# Tuning a minibinder against a DUF952 protein

The target was a DUF952 domain-containing protein from a Chloroflexota bacterium. Its site combined an aromatic patch, a proline-rich loop, exposed backbone and several charged side chains.

Target sequence: MSRAPILHLTRAEAFRGLAEGEPLRPASLAAEGFIHCTATAEVLLAVANAFYREAPGEFLVLVIDPDRLAAPLKHEPPAPPPPAGHPLAGRLFPHIYGPLNRDAIVAVRAARRAPDGTFLAV

Starting 89-residue minibinder: QSLSSIRFSERSVREAVELMRAYPRSYGIKSSLSEEEFRELARAFLRVKLALAMDDDGVKEVEASEEEMRRIAKDEKLAELFKRMARAF

This is the structural model for those sequences.
């Protein structure tokens, strides 16, 4: 059975600046060993509004087919676990342990933002 | 594209402070930081989050912002917890 797609939020400038076929390598890959993803748009929106409201510029949502990934995929809880009452406590997050190959991206959507940077839709 | 030039809104800083107070309590780590120190720490934390999402230049920004966060925290256990928190999501 095919798996549901997973989502990654990236700066439009960074993505559009890649050479044809060049895999995506966010700083988290070098710093942590994996790329952060979410299983749903709802969770991605929560993450975006928690941390990225002040980030300038356009953001893209990469819709990824996990069956096309060249790198290993793991579903892991946040580490360290957030406090028990936190909205994201107990959720598993997809982590891609290597560069994101371009042919795993099946759709690209623009994130919609208010003028103050708030993410309205992903 | 210097992350140090980004001004974080009062709302974002306040929300980050709430999170950064809650994690140490959850782990039994006491802090002596003032409200102003938490606010500066929250800004450094948010810069780490932004840097982790950046492309090839982000690694240096992660290191710089984490070093700033460590200086403000003044405690190695607390600094290590906050470094891990920034990578949780």
């Amino acid at each position: 059975m095919s798996r549901a797609p997973i989502l990654h939020l990236t700066r439009a400038e960074a993505f559009r600046g890649l050479a044809e076929g060049e895999p995506l390598r966010p700083a988290s890959l070098a710093a942590e060993g994996f790329i952060h993803c979410t299983a749903t748009a709802e969770v991605l929106l929560a993450v975006a509004n928690a941390f990225y409201r002040e980030a300038p510029g356009e953001f893209l949502v990469l819709v990824i087919d996990p069956d096309r990934l060249a790198a290993p995929l793991k579903h892991e809880p946040p580490a360290p676990p957030p406090p028990a009452g936190h909205p994201l406590a107990g959720r598993l997050f997809p982590h891609i342990y290597g560069p994101l190959n371009r042919d795993a991206i099946v759709a690209v959507r623009a994130a919609r933002r208010a003028p103050d940077g708030t993410f309205l839709a992903v | 594209q210097s992350l140090s030039s980004i001004r974080f809104s009062e709302r974002s800083v306040r929300e980050a402070v709430e999170l950064m107070r809650a994690y140490p309590r959850s782990y039994g780590i006491k802090s002596s930081l003032s409200e102003e120190e938490f606010r500066e720490l929250a800004r450094a934390f948010l810069r780490v989050k932004l840097a982790l999402a950046m492309d090839d230049d982000g690694v240096k920004e992660v290191e710089a912002s984490e070093e700033e966060m460590r200086r403000i925290a003044k405690d190695e256990k607390l600094a290590e917890l906050f470094k891990r928190m920034a990578r949780a999501f």

All structures and binding outcomes here were computed, not measured. Each round mutated the current lead, meaning the best design so far, and was compared with it.

## Helix 2 and the loop after it

Round 1 tried D55F, replacing a loop aspartate that rested against target Ala14. The variant looked like neither a better nor a worse predicted binder, so the starting design stayed. Phe55 reached target Leu24 and Pro26 as well as Ala14, but the extra contact brought no evident benefit.

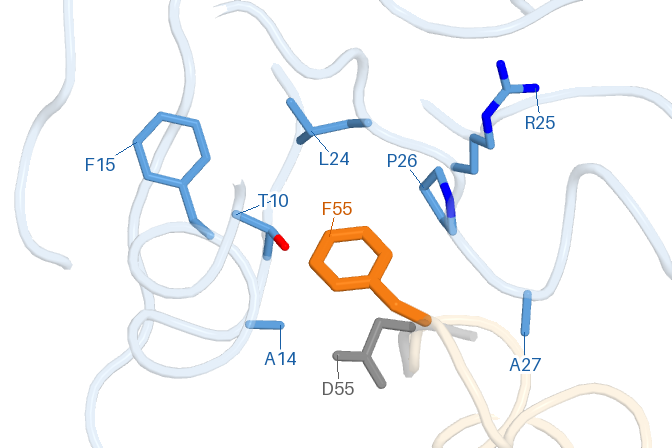
D55F near target Ala14, Leu24 and Pro26, with the old side chain gray, the new one orange and target residues blue. Only one of the repeated predictions is pictured each time, with dashes for its possible hydrogen bonds; the discussion ignores those that don't recur across predictions.

Round 2 made L50I in helix 2, where leucine touched target Tyr52 and Ala55. The model said this strengthened the interface, and the variant became the current lead. Ile50 kept both partners, and binder Lys49 now also met Tyr52. Branching closer to the backbone may have fitted this hydrophobic surface better.

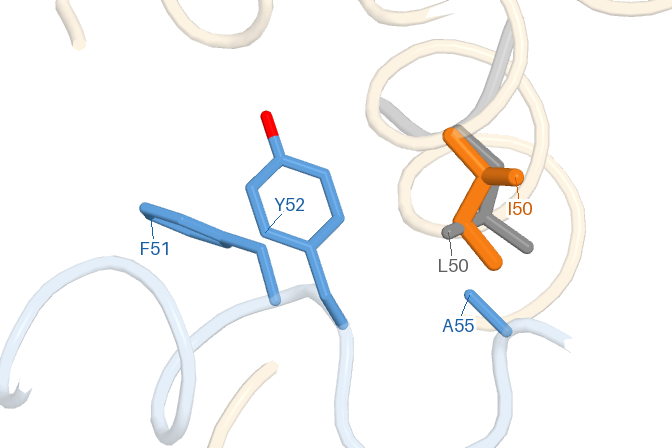
L50I beside target Phe51, Tyr52 and Ala55.

Round 3 tested A53N+M54E. Binder Ala53 lay against target Tyr52, while Met54 shared a backbone hydrogen bond with target Ala27. The pair appeared to compromise predicted binding severely and was dropped. The variant could not be placed reliably, and this round alone could not tell which mutation was responsible.

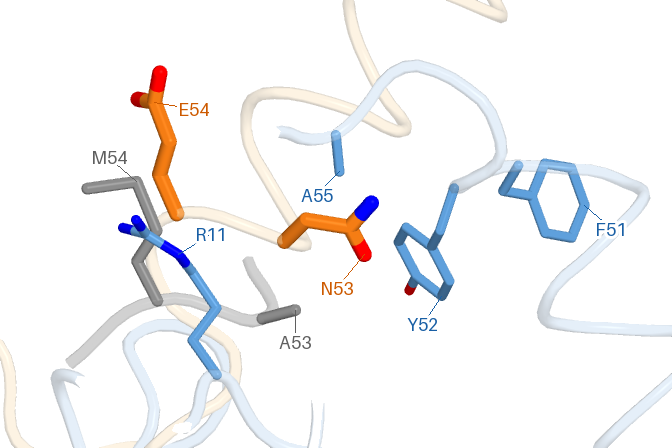
A53N+M54E laid onto the earlier pose, near target Arg11, Phe51 and Tyr52.

## The proline-rich loop and the charged edges

Round 4 introduced Y23N in helix 1, where tyrosine lay along target Pro80 through Pro83. Predicted binding deteriorated sharply, with no dependable pose, and Tyr23 stayed. Aromatic rings stack well against prolines, and a small polar amide probably could not cover the same surface.

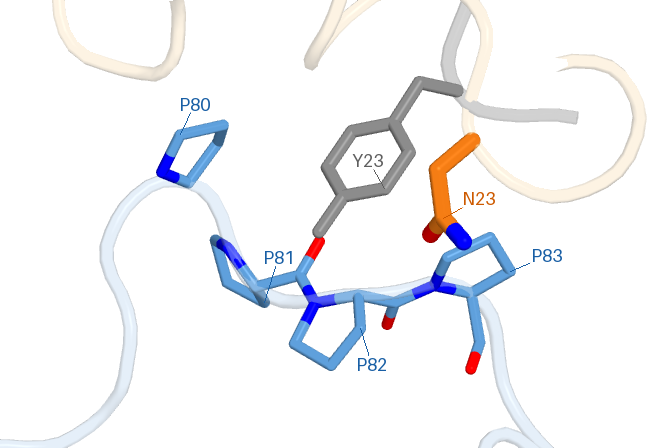
Y23N laid onto the earlier pose, beside target Pro80 through Pro83.

Round 5 combined S9N+R87N. Binder Ser9 hydrogen-bonded to target Glu54, while Arg87 touched target Glu32 and made a backbone hydrogen bond to His36. Swapped into the current lead, the pair did not noticeably alter predicted binding and was not kept. Asn9 preserved the Glu54 bonds and Asn87 still met Glu32, which may explain the tolerance. Position 87 lost its His36 bond, while binder Leu52 gained a backbone bond with target Ala27.

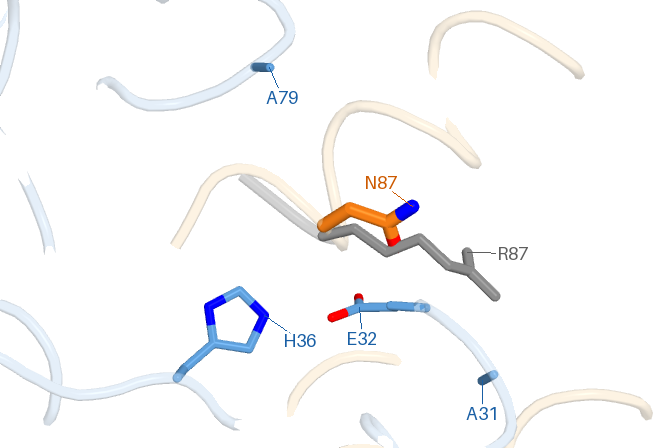
R87N near target Glu32 and His36.

Round 6 tried A51G+M54E. Binder Ala51 only grazed target Ala27, the backbone partner of Met54. This looked like a much worse binder in the prediction and was discarded. Glu54 of the binder formed a salt bridge with target Arg11, but Gly51 made no lasting contact and binder Leu52 lost target Glu32. Glycine may have loosened the helix, though the two effects were not separated.

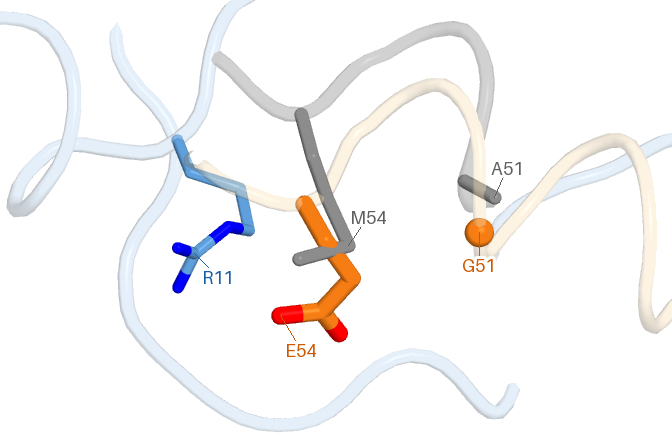
A51G+M54E with target Arg11.

Round 7 made R7K+E10D. Binder Arg7 just brushed target Glu54, and Glu10 had no regular partner. The model said interface strength stayed about the same, and neither mutation was retained. Both new residues kept their charges and remained peripheral, which probably explained the tolerance, although binder Lys49 lost its contact with target Tyr52.

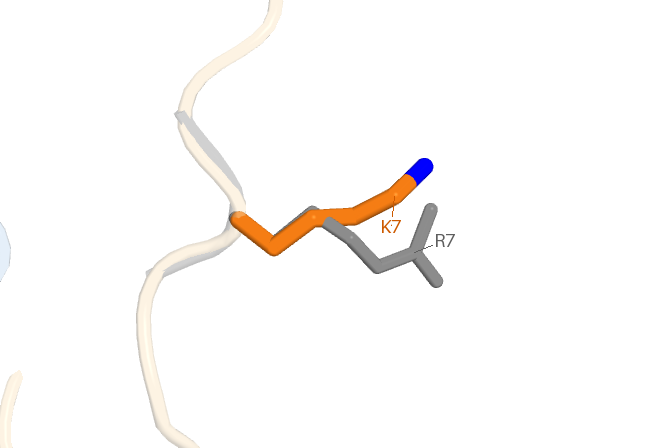
R7K, with no target residue close enough to draw.

Round 8 paired F45A+M54E, changing a helix 2 ring that leaned on target Phe51 and the methionine bonded to target Ala27. In the calculations, the pair appeared to compromise binding badly, gave no trustworthy pose and was rejected. Losing the contact between aromatic rings was a plausible cost, but F45A was never tested alone.

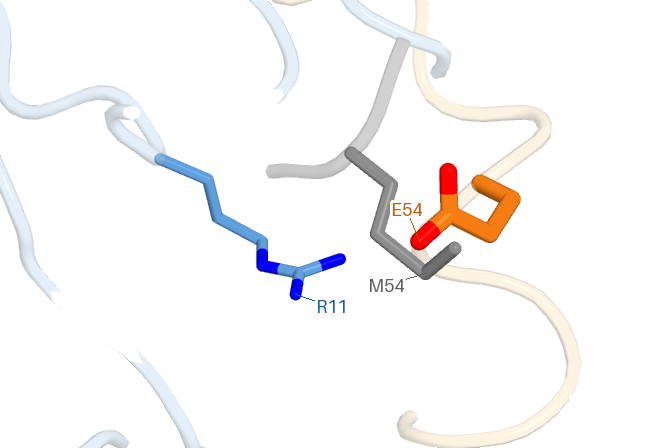
M54E from F45A+M54E, laid onto the earlier pose near target Arg11.

## Helix 3 and its junction with helix 2

Round 9 reversed a charge with E63K, at a helix 3 position without consistent target contact. Predicted binding persisted essentially unchanged, and the current lead stood. Lys63 found no partner either, so charge there seemed to matter little.

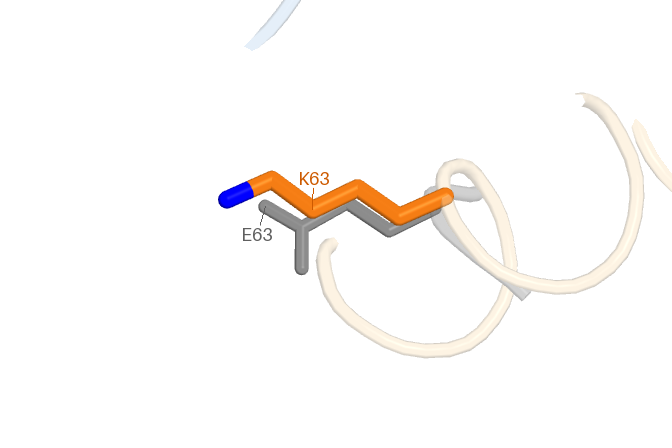
E63K, with no target residue within drawing range.

Round 10 tested S26E+A53N. Binder Ser26 skimmed target Pro83, and Ala53 sat against target Tyr52. Swapped into the current lead, the pair boosted predicted binding and was carried forward with L50I. Glu26 settled against Pro83, while Asn53 kept Tyr52 and hydrogen-bonded to the backbone of target Leu9. Binder Leu52 gained a backbone bond with target Ala27, though Lys49 lost Tyr52.

The added bonds may have anchored the end of helix 2, but neither mutation could take sole credit. The result also made A53N the less likely culprit in round 3.

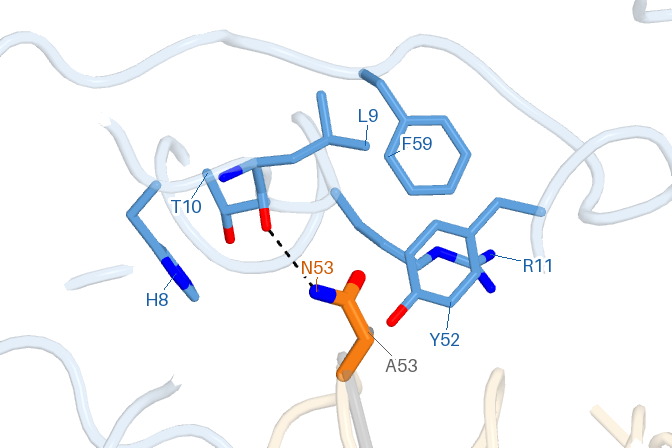
A53N among target Leu9, Tyr52 and Phe59.

Round 11 made M54E alone, at the loop residue whose backbone bonded to target Ala27. The variant looked like a far worse predicted binder, with no credible placement, so Met54 stayed. This mutation could therefore have accounted for the losses in rounds 3, 6 and 8. A backbone bond does not explain a side-chain preference, but a third consecutive acid, beside binder Asp55 and Asp56, might have distorted the loop.

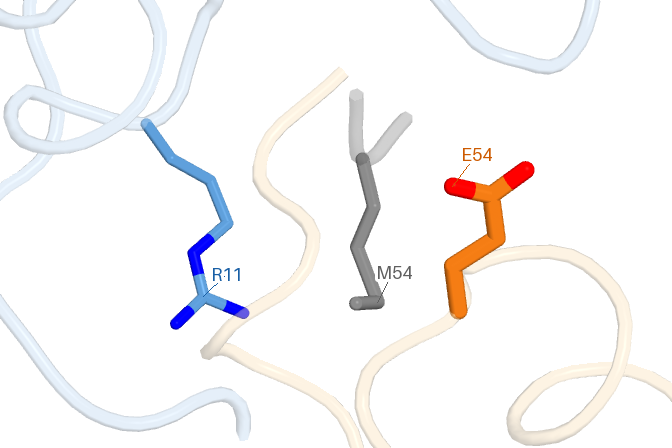
M54E laid onto the earlier pose, near target Arg11.

Round 12 tried D56E at the start of helix 3, where aspartate had no stable target contact. The model said this greatly weakened the interface, and it was not kept. Glu56 found no partner either, but the binder shifted. Its Glu15 lost a salt bridge to target Arg53, Glu26 left Pro83, and Tyr27 lost its bond to the Pro81 backbone. Aspartate often stabilizes the start of a helix, so the longer side chain may have disturbed the binder's own geometry.

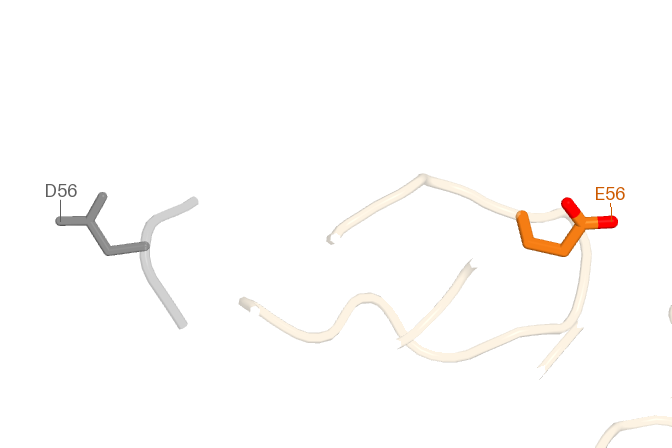
D56E with the old binder laid onto the new pose and no target residue close enough to draw.

Round 13 combined D56E+I72V, both at helix 3 positions lacking regular target partners. The pair appeared to compromise computed binding heavily and was dropped. Neither new residue engaged the target, the pose moved again, and binder Glu26 lost target Pro83. D56E probably sufficed for this, leaving the effect of I72V unknown.

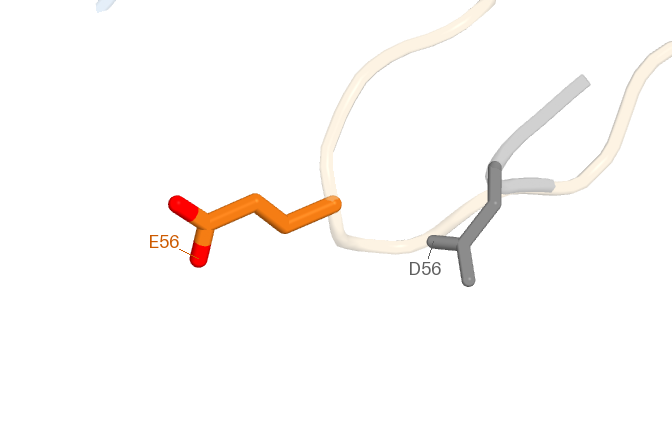
D56E from D56E+I72V, with the old binder laid onto the new pose and no target residue in range.

## Helix 1 and the surface around target Tyr52 and Arg53

Round 14 tested A16I+M54E. Binder Ala16 in helix 1 made no persistent target contact, while Met54 held its backbone bond to target Ala27. Predicted binding deteriorated steeply, no reliable pose emerged, and the current lead stayed. Because M54E had done the same alone, this revealed little about Ile16.

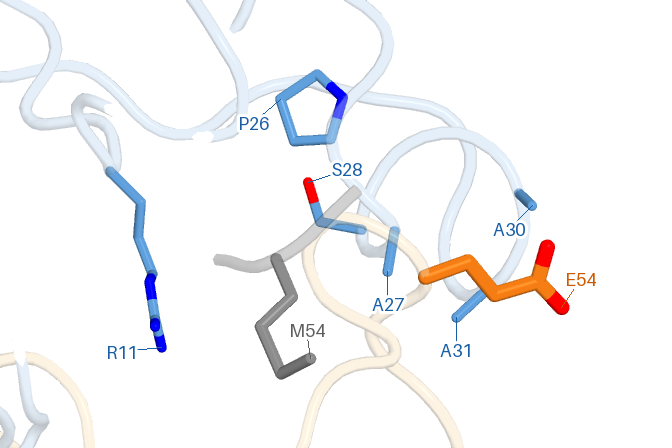
M54E from A16I+M54E, laid onto the earlier pose near target Arg11, Ala27 and Ser28.

Round 15 made N53I, replacing the asparagine that touched target Tyr52 and bonded to the Leu9 backbone. Swapped into the current lead, it greatly impaired modelled binding and was rejected. Ile53 touched target Tyr52 and Phe59, but its side chain could not hydrogen-bond. The pose shifted, separating binder Ile50 from target Tyr52 and breaking the bonds from binder Tyr27 and Leu52 to target Pro81 and Ala27, respectively. Alanine had been tolerated without the Leu9 bond, so isoleucine's branched bulk probably contributed.

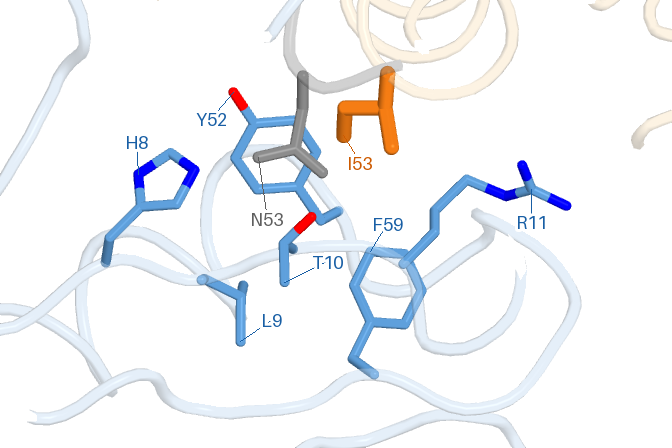
N53I among target Leu9, Tyr52 and Phe59.

Round 16 tried E15R in helix 1, where glutamate formed a salt bridge with target Arg53. The variant looked like a much worse predicted binder and was discarded. It had no convincing pose, probably because attraction became repulsion where binder Arg11 already placed a positive charge near Arg53.

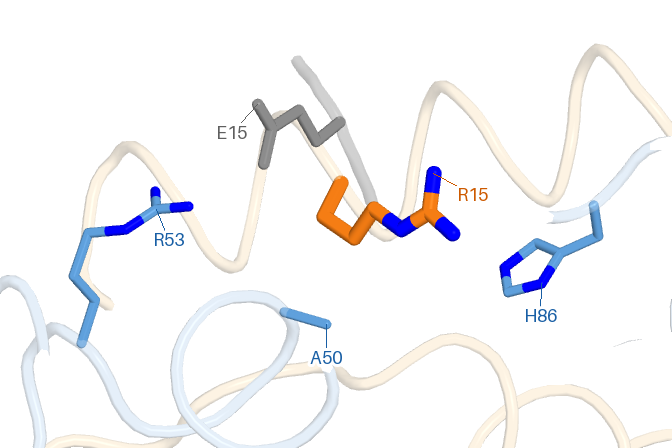
E15R laid onto the earlier pose, near target Ala50, Arg53 and His86.

## The whole interface

The best design was the round 10 variant, carrying S26E+L50I+A53N, and it was predicted to bind far better than the start.

Final sequence: QSLSSIRFSERSVREAVELMRAYPREYGIKSSLSEEEFRELARAFLRVKIALNMDDDGVKEVEASEEEMRRIAKDEKLAELFKRMARAF

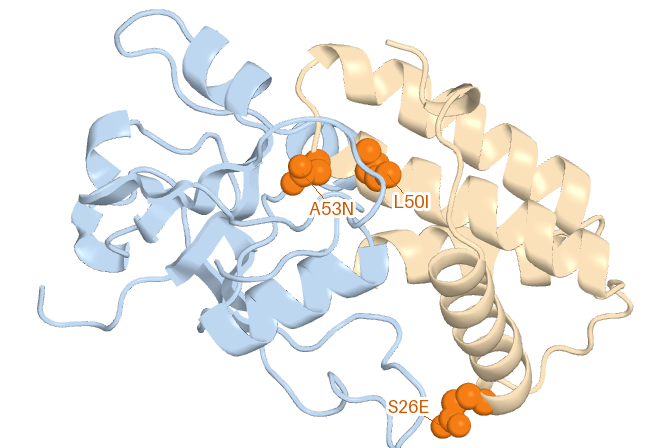
The final complex, with the target pale blue, the binder pale orange and side chains that differ from the start as orange spheres.

The predictions favored an aromatic residue at binder position 23 against the target's prolines, and an acid at 15 facing target Arg53. They preferred isoleucine to leucine at 50, and favored asparagine at 53, bonded to target backbone, together with glutamate at 26. Binder Phe45, Leu46 and Phe89 covered target Phe51, and Leu52 paired with the backbone of target Ala27 and Ser28, though none of these was tested alone.

Binder positions 7, 9, 10, 55, 63 and 87 tolerated the substitutions tried without predicted gain. The models argued against a small polar residue at 23, a positive charge at 15, branched hydrophobic bulk at 53, and glutamate in place of Met54 or Asp56, two residues that may have helped hold the binding surface in shape.